# Shaping a nanobody against a fungal Macro domain

The target is the Macro domain of a probable bifunctional ADP-ribose hydrolase/ADP-ribosyltransferase from Fusarium oxysporum f. sp. cubense.

Target sequence: SRLIKHGDLGATRIHLWRGDITTLTGVTAITNAANSQGLGCFQPTHRCIDNIIHAEAGPRLREECFQRMQARGKELEPGEVLVTEGHALFASSVMHTVGPQLKRGASPTETERRQLAKCYESILEALELLPSDEDGSKSIALCCISTGLFAFPADEAAEIAVSTVTSWLQKHPSTTITDVIFNTFTQSDTEFYSKLLGPSH

Starting nanobody, numbered sequentially: QLQLVESGGGLVQAGGSMRLSCAASGFSSIKLAGWHRQAPGKQRELVAKIRGDSTNYDDSVKGRFTISRDNTKNTVYLQMNSLKVEDTAVYYCAALDRYGGSYMLYWGQGTQVTVSS

Predicted starting complex, target first:
């Protein structure tokens, strides 16, 4: 589907895009909602973003994640980011992060809300430190973190994603990030994000 | 064990200078790093970053602050001149540690800078 530009925040363009994140071209990095081990989703028949990313990137991505996590010697904590090469993906890099995991039906605690915000902040902070593409562009597609198997309520997660990214951009007016794409897969997430990103943000 | 440790903060009079250091232990190199600050009640903001030989600064500090690095000491510096009261904040070092083709983001614990009028 086509990117829908929802505005600018300083020099950074904000987009909403519904689709399979692995098919999105022209972005520097895409996001993976990973587990704490950094090894991917362990439900092989489930169409989670992690399974889709690993399937499209090929086995060298999984090997890179494994080698880095082994060298590190401890699991990813909620809000941390591991940046890997994209391998067979269009994007040059993948930003792997772990969001809070909730019991199904539970309301998020303040700690869990902060952990989810930290995921988006960490991705932007890591991207800021990385080099821009050859043409000066630096872009990220942000998936919906914690809303699938991790059971964060999708409407509240979207609010945190949008508010965290917009606050970060307001506090970093000299950012080299040129584009942020909020990536959704389901119709309901798309509707939540569309409402949040409407003309009167 | 990888860690970033900031030092060099303290109390300084407005108009004065101070140099912050960020020592990286266990990093293979310290080429992708930045200094952030967080004033009381405010969100953390990027102040300066260094990528190899390329540097970038927030407009509020441009011309007054200089980021640099010393690869032999695996250390990143922030030289702060013409300090203003509004520069008062906890200053944090952030850096990407490279392992093969991957990076992990690390943060220091922060060092307080207080600028008195």
């Amino acid at each position: 589907s086509r990117l829908i530009k929802h505005g600018d925040l300083g020099a950074t363009r904000i987009h909403l895009w519904r689709g399979d994140i692995t098919t999105l071209t022209g972005v520097t990095a895409i996001t993976n909602a990973a587990n704490s081990q950094g090894l991917g989703c362990f439900q092989p028949t489930h169409r989670c973003i992690d399974n889709i990313i690993h399937a499209e990137a090929g086995p060298r991505l999984r090997e890179e994640c494994f080698q880095r996590m082994q060298a590190r010697g401890k699991e990813l904590e909620p809000g941390e980011v591991l940046v890997t090469e994209g391998h067979a993906l269009f994007a040059s890099s993948v930003m792997h992060t772990v969001g809070p995991q909730l019991k199904r039906g539970a309301s998020p605690t303040e700690t869990e809300r902060r952990q989810l915000a930290k995921c988006y902040e960490s991705i932007l902070e890591a991207l800021e430190l990385l080099p821009s593409d050859e043409d000066g562009s630096k872009s990220i597609a942000l998936c919906c973190i914690s809303t699938g198997l991790f059971a964060f309520p999708a409407d509240e997660a979207a609010e945190i994603a949008v508010s965290t990214v917009t606050s970060w951009l307001q506090k970093h007016p000299s950012t080299t990030i040129t584009d942020v794409i909020f990536n959704t897969f389901t119709q309901s997430d798309t509707e939540f994000y569309s409402k949040l990103l409407g003309p009167s943000h | 064990q990888l860690q970033l440790v900031e030092s060099g903060g303290g109390l300084v009079q407005a108009g004065g200078s101070m140099r912050l250091s960020c020592a990286a232990s266990g990093f293979s190199s310290i080429k992708l790093a930045g200094w952030h600050r967080q004033a009381p009640g405010k969100q953390r903001e990027l102040v300066a970053k260094i990528r190899g030989d390329s540097t970038n600064y927030d407009d509020s500090v441009k011309g007054r602050f200089t980021i640099s690095r010393d690869n032999t000491k695996n250390t990143v510096y922030l030289q702060m001149n013409s300090l203003k009261v509004e520069d008062t904040a906890v200053y944090y070092c952030a850096a990407l540690d490279r392992y093969g083709g991957s990076y992990m983001l690390y943060w220091g614990q922060g060092t307080q800078v207080t600028v008195s009028s």

All structures and binding outcomes here are computed predictions, not measurements.

## CDR3 and its surroundings

What does D58->N/Y106->E do to the nanobody? D58 in CDR2 grazes target P173 and S174, while Y106 in CDR3 brushes target R68 and R72.

Prediction: The modelled interface deteriorates sharply. N58 has no lasting contact, and E106 sits near target E80. Repulsion between the acids may contribute, though neither mutation is tested alone.

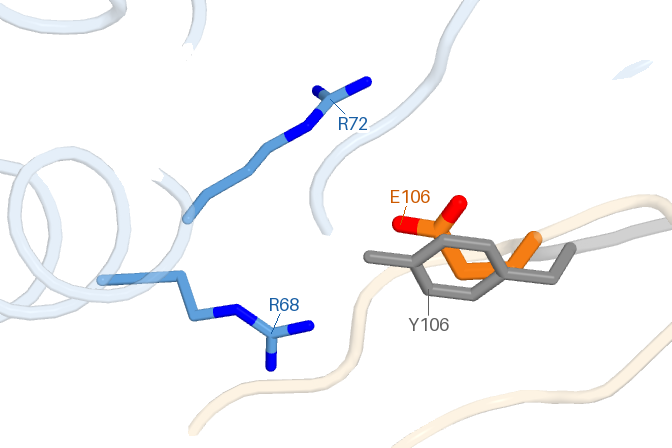
Y106->E beside target R68 and R72, with the old side chain gray, the new one orange and target residues blue. In every panel, a dashed line is a polar contact in that particular model; the text goes by what most predictions agree on, which may be fewer bonds.

How does R98->K fare, at a CDR3 position that only skims target R68?

Prediction: Essentially a tie, so the start remains the working design. Lysine skims R68 too, and probably substitutes easily because it keeps the positive charge.

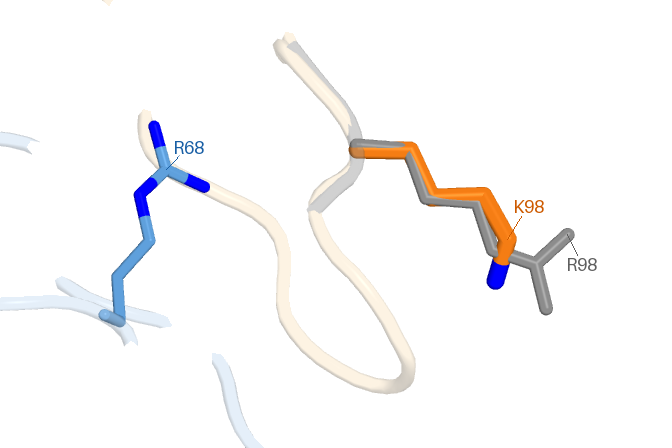
R98->K with target R68.

What about Y103->M? This CDR3 tyrosine rests against target V83 and L130, and its backbone hydrogen-bonds to that of V83.

Prediction: The mutant probably comes out behind and is set aside. Methionine keeps those contacts, so they offer no explanation, although elsewhere binder K49 loses its salt bridge to target E128.

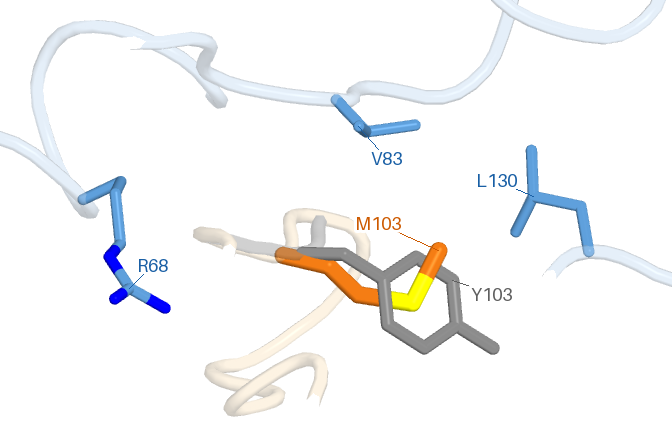
Y103->M with target R68, V83 and L130.

What happens with K31->D/R98->K? K31 in CDR1 has no regular partner on the target, and R98 lightly touches target R68.

Prediction: The modelled interface improves, and this becomes the working design. Neither position changes its contacts, though binder L105 now meets target S122. Since R98->K alone is neutral, the benefit likely comes from D31 or the combination, for no evident structural reason.

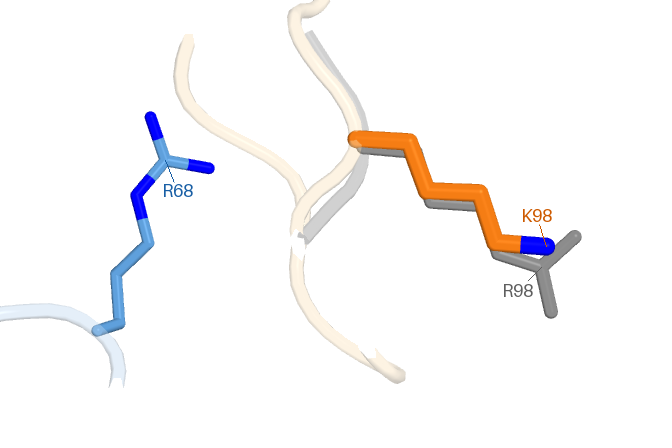
R98->K in the double mutant, with target R68.

Does Y57->S/L105->M make a difference? Y57 in CDR2 makes no consistent contact, while L105 in CDR3 leans on target V81 and S122.

Prediction: A predicted loss, and both mutations are dropped. S57 stays unengaged. M105 lies against target V81, E125 and A126 and forms a backbone hydrogen bond with V81, but binder M104 loses target R72. CDR3 may sit less well, though either mutation could be responsible.

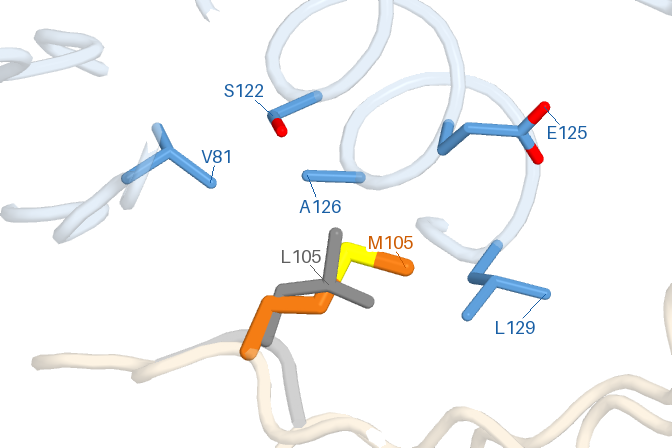
L105->M with target V81, S122, E125, A126 and L129.

## The CDR2 and CDR3 sides of the site

What follows from R51->W? In the working design, this CDR2 arginine touches target L129 and lies near the positive target K138.

Prediction: Tryptophan comes out ahead and is carried forward. It settles against target P131, as does binder L32. Removing a repulsive charge and offering proline a nonpolar surface plausibly both help.

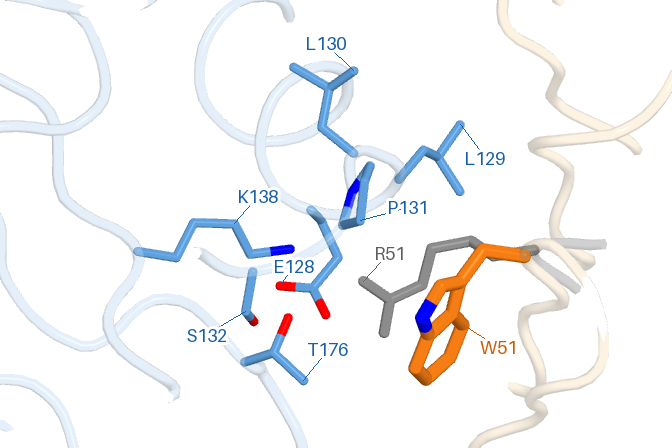
R51->W with target residues including L129, P131 and K138.

How does CDR3 respond to S102->E/L105->S? S102 contacts target E64, with a hydrogen bond from its backbone, and L105 covers target V81 and S122.

Prediction: The predicted loss is large, and the pair is discarded. The nanobody can no longer be placed reliably. An acid beside E64, the removal of leucine's nonpolar bulk, or both could be the cause.

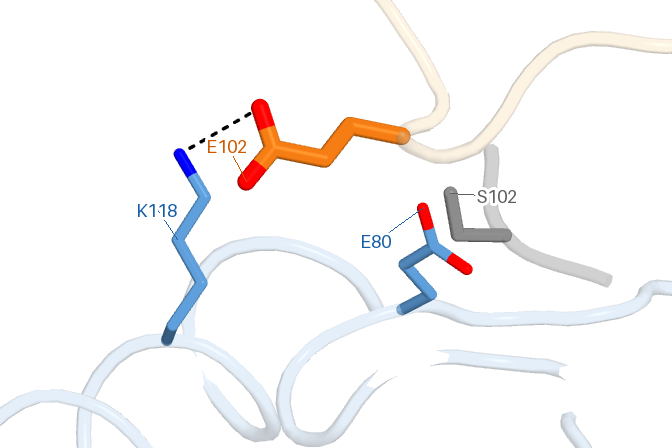
S102->E with target E80 and K118, the previous binder overlaid on the new pose.

Where does K49->R lead? This CDR2 lysine forms a salt bridge with target E128 and hydrogen-bonds to the E128 backbone and target T176.

Prediction: The mutant falls behind, so lysine stays. Arginine keeps the salt bridge and reaches the backbone of target L130, but loses the T176 hydrogen bond, while binder L32 and W51 leave target P131. Its larger charged group may unsettle the neighboring packing.

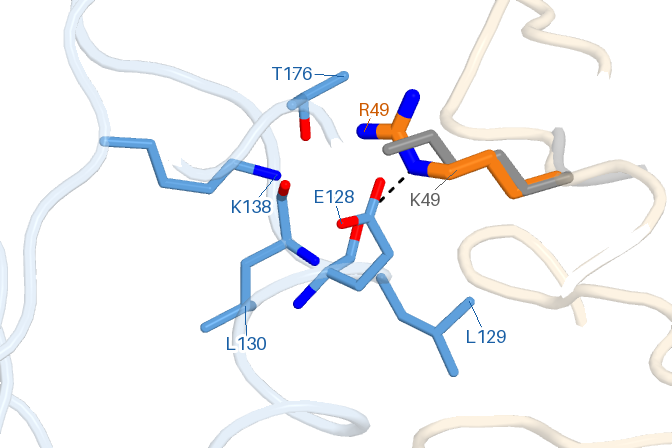
K49->R with target E128, L129, L130, K138 and T176.

Does D53->G matter, at a CDR2 position with no stable target contact?

Prediction: The modelled interface deteriorates slightly, and D53 is retained. Glycine makes no lasting contact either, so any cost is presumably indirect, perhaps from a more flexible loop.

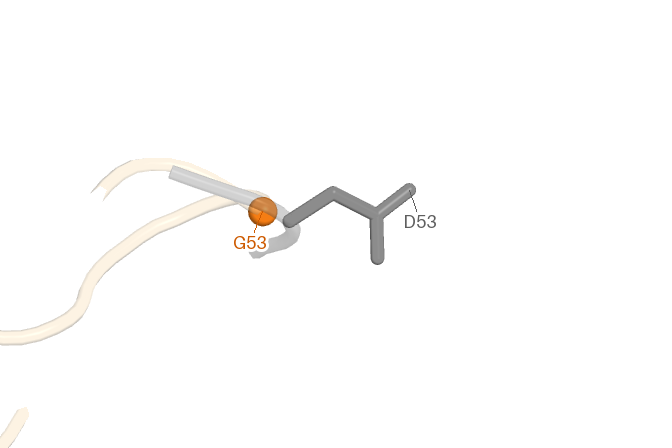
D53->G, with no target residue near enough to show.

What comes of K98->Y/Y106->D? Both CDR3 residues graze target R68, and Y106 also brushes target R72.

Prediction: The pair comes out behind and is not kept. Y98 still grazes R68, D106 has no steady partner, and binder S102 loses its hydrogen bond to target E64. An acid at 106 again accompanies a loss, but its own effect is not isolated.

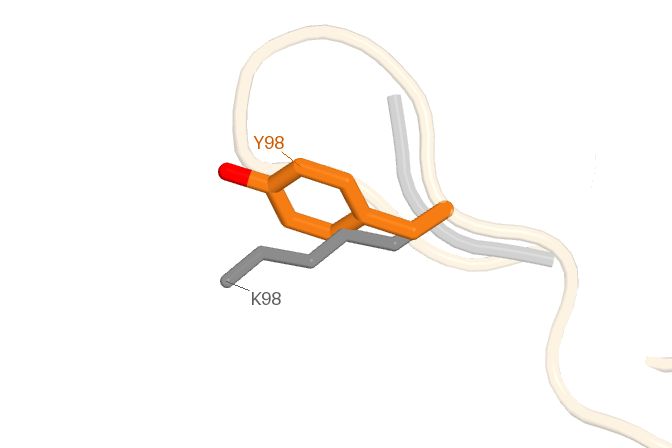
K98->Y, with no target residue within drawing distance.

## Around target L129 and along CDR3

What does L32->I change in CDR1, where leucine touches target P131?

Prediction: The result is about level, and leucine stays. Isoleucine contacts target L129 instead, apparently an even trade of nonpolar contacts.

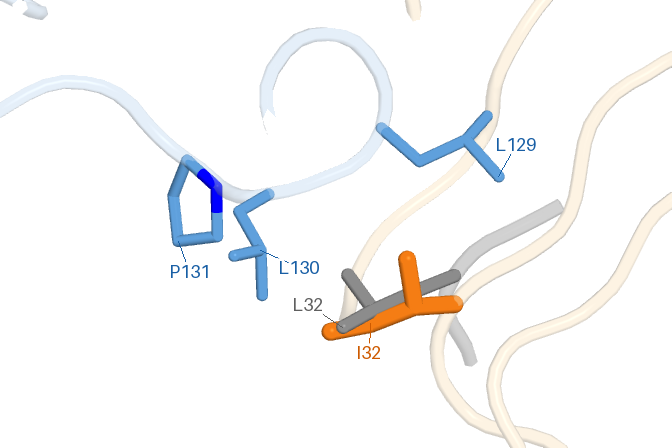
L32->I with target L129, L130 and P131.

And L96->V/D97->P in CDR3? L96 nestles among target A126, L129 and L130, while D97 forms a salt bridge with target R68.

Prediction: This mutant lands far behind and is dropped. No dependable binding arrangement emerges. Valine shortens the nonpolar reach, and proline removes the charge and constrains the backbone, so either could be to blame.

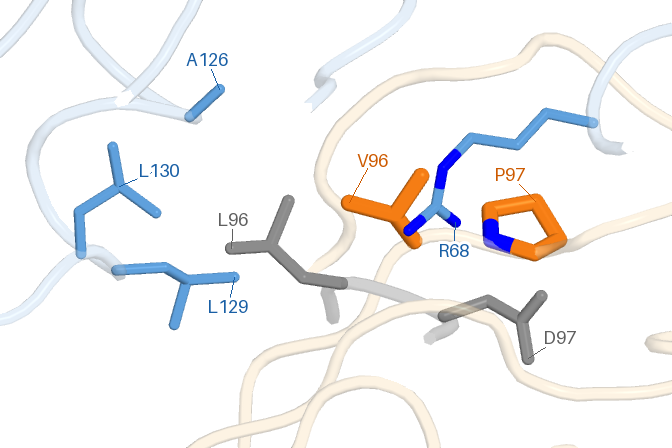
L96->V/D97->P with target R68, A126, L129 and L130.

What is the effect of L105->F, replacing the CDR3 leucine that meets target V81 and S122?

Prediction: A large predicted loss leaves leucine in place. Phenylalanine spreads over target S122, E125, A126 and L129 and makes a backbone hydrogen bond with V81. Meanwhile, binder L32, L96 and Y99 lose target P131, A126 and Q67, respectively. The ring may gain its contacts by displacing other parts of the binder.

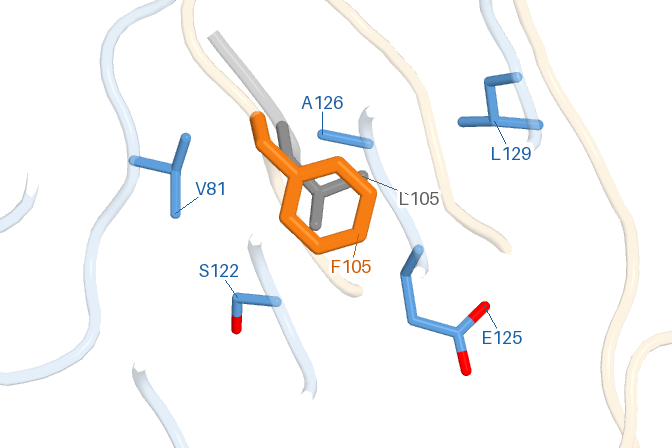
L105->F with target V81, S122, E125, A126 and L129.

How does G101->Y play out? This CDR3 glycine makes only glancing contact with target E64, V83, T84 and E85.

Prediction: Little changes, and the working design keeps glycine. Tyrosine lies against E85, suggesting there is room for a ring but little to gain from one.

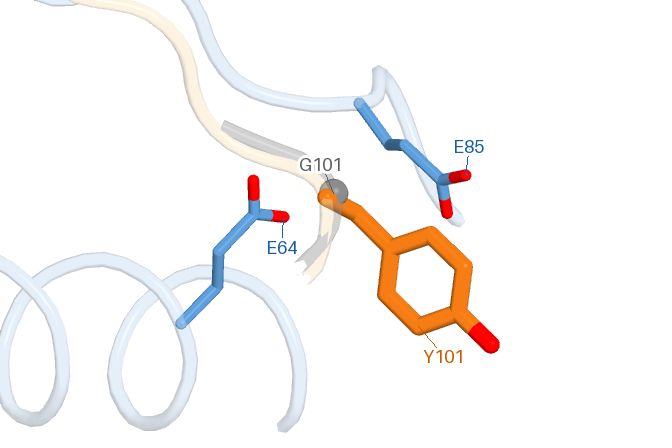
G101->Y with target E64 and E85.

What about A94->W at the base of CDR3, where alanine just reaches target L129?

Prediction: The modelled interface deteriorates severely, so alanine remains. The nanobody's position on the target becomes uncertain, possibly because tryptophan cannot fit without rearranging the loop.

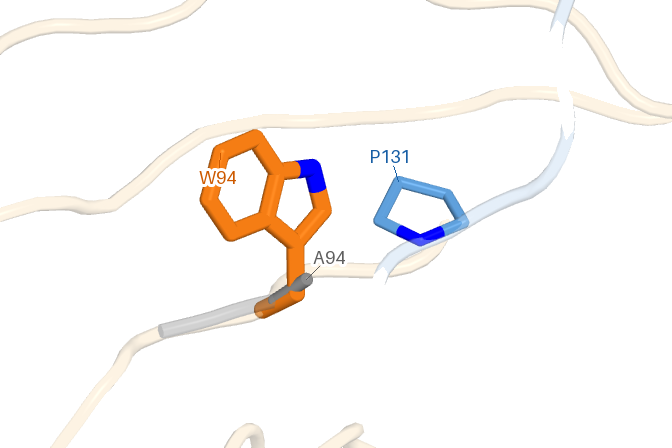
A94->W with target P131, the previous binder overlaid on the new pose.

What does W51->V do in CDR2, where tryptophan rests on target P131?

Prediction: Valine brings a predicted gain and is kept. It touches both target L129 and P131, although binder L32 leaves P131. Like tryptophan, it avoids a positive charge near target K138, and its compact shape may suit this nonpolar patch better.

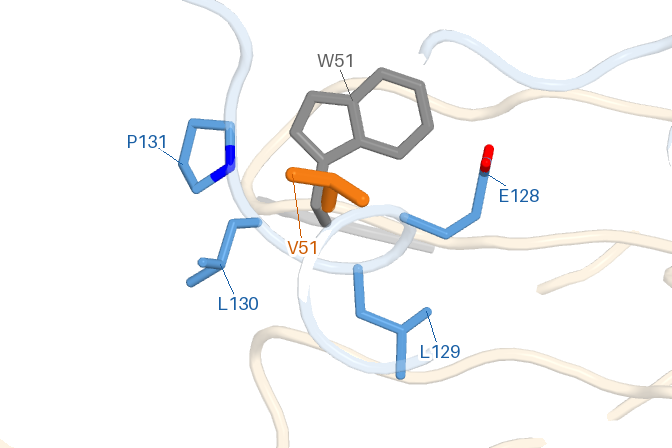
W51->V with target E128, L129, L130 and P131.

## The whole interface

The best design carries K31->D/R51->V/R98->K and comes out far ahead of the start in the prediction, with a confidently modelled interface.

Final sequence: QLQLVESGGGLVQAGGSMRLSCAASGFSSIDLAGWHRQAPGKQRELVAKIVGDSTNYDDSVKGRFTISRDNTKNTVYLQMNSLKVEDTAVYYCAALDKYGGSYMLYWGQGTQVTVSS

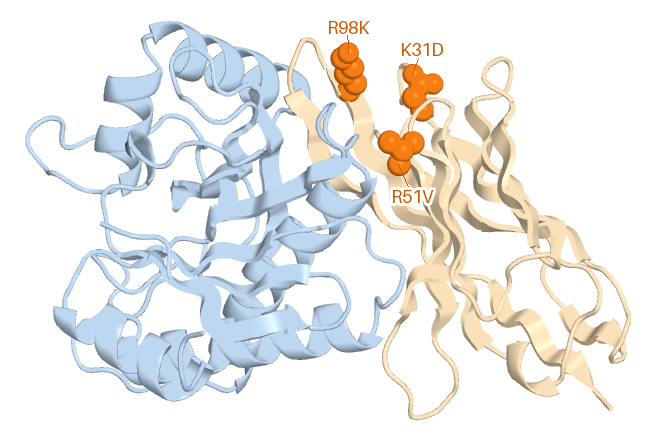
The final complex, with the target pale blue, the binder pale orange and side chains that differ from the start as orange spheres.

The predictions favor a nonpolar center flanked by salt bridges. In CDR3, L96 and Y103 together cover target V83, A126, L129 and L130, while the acidic D97 pairs with target R68 and the backbone of S102 bonds to target E64. Binder Y99 and M104 also pack around R68, though neither is varied. In CDR2, lysine is preferred to arginine at 49, facing target E128 and T176, and a compact hydrophobic residue does best at 51. Binder D31 and K98 are favored together, despite little direct contact.

The predictions argue against large rings at binder positions 94 and 105, where alanine and leucine fare better. More tentatively, because the evidence comes from double mutants, they disfavor acids at 102 or 106 and disruption of the L96 and D97 pair. An added contact appears worthwhile only when the rest of the interface can accommodate it.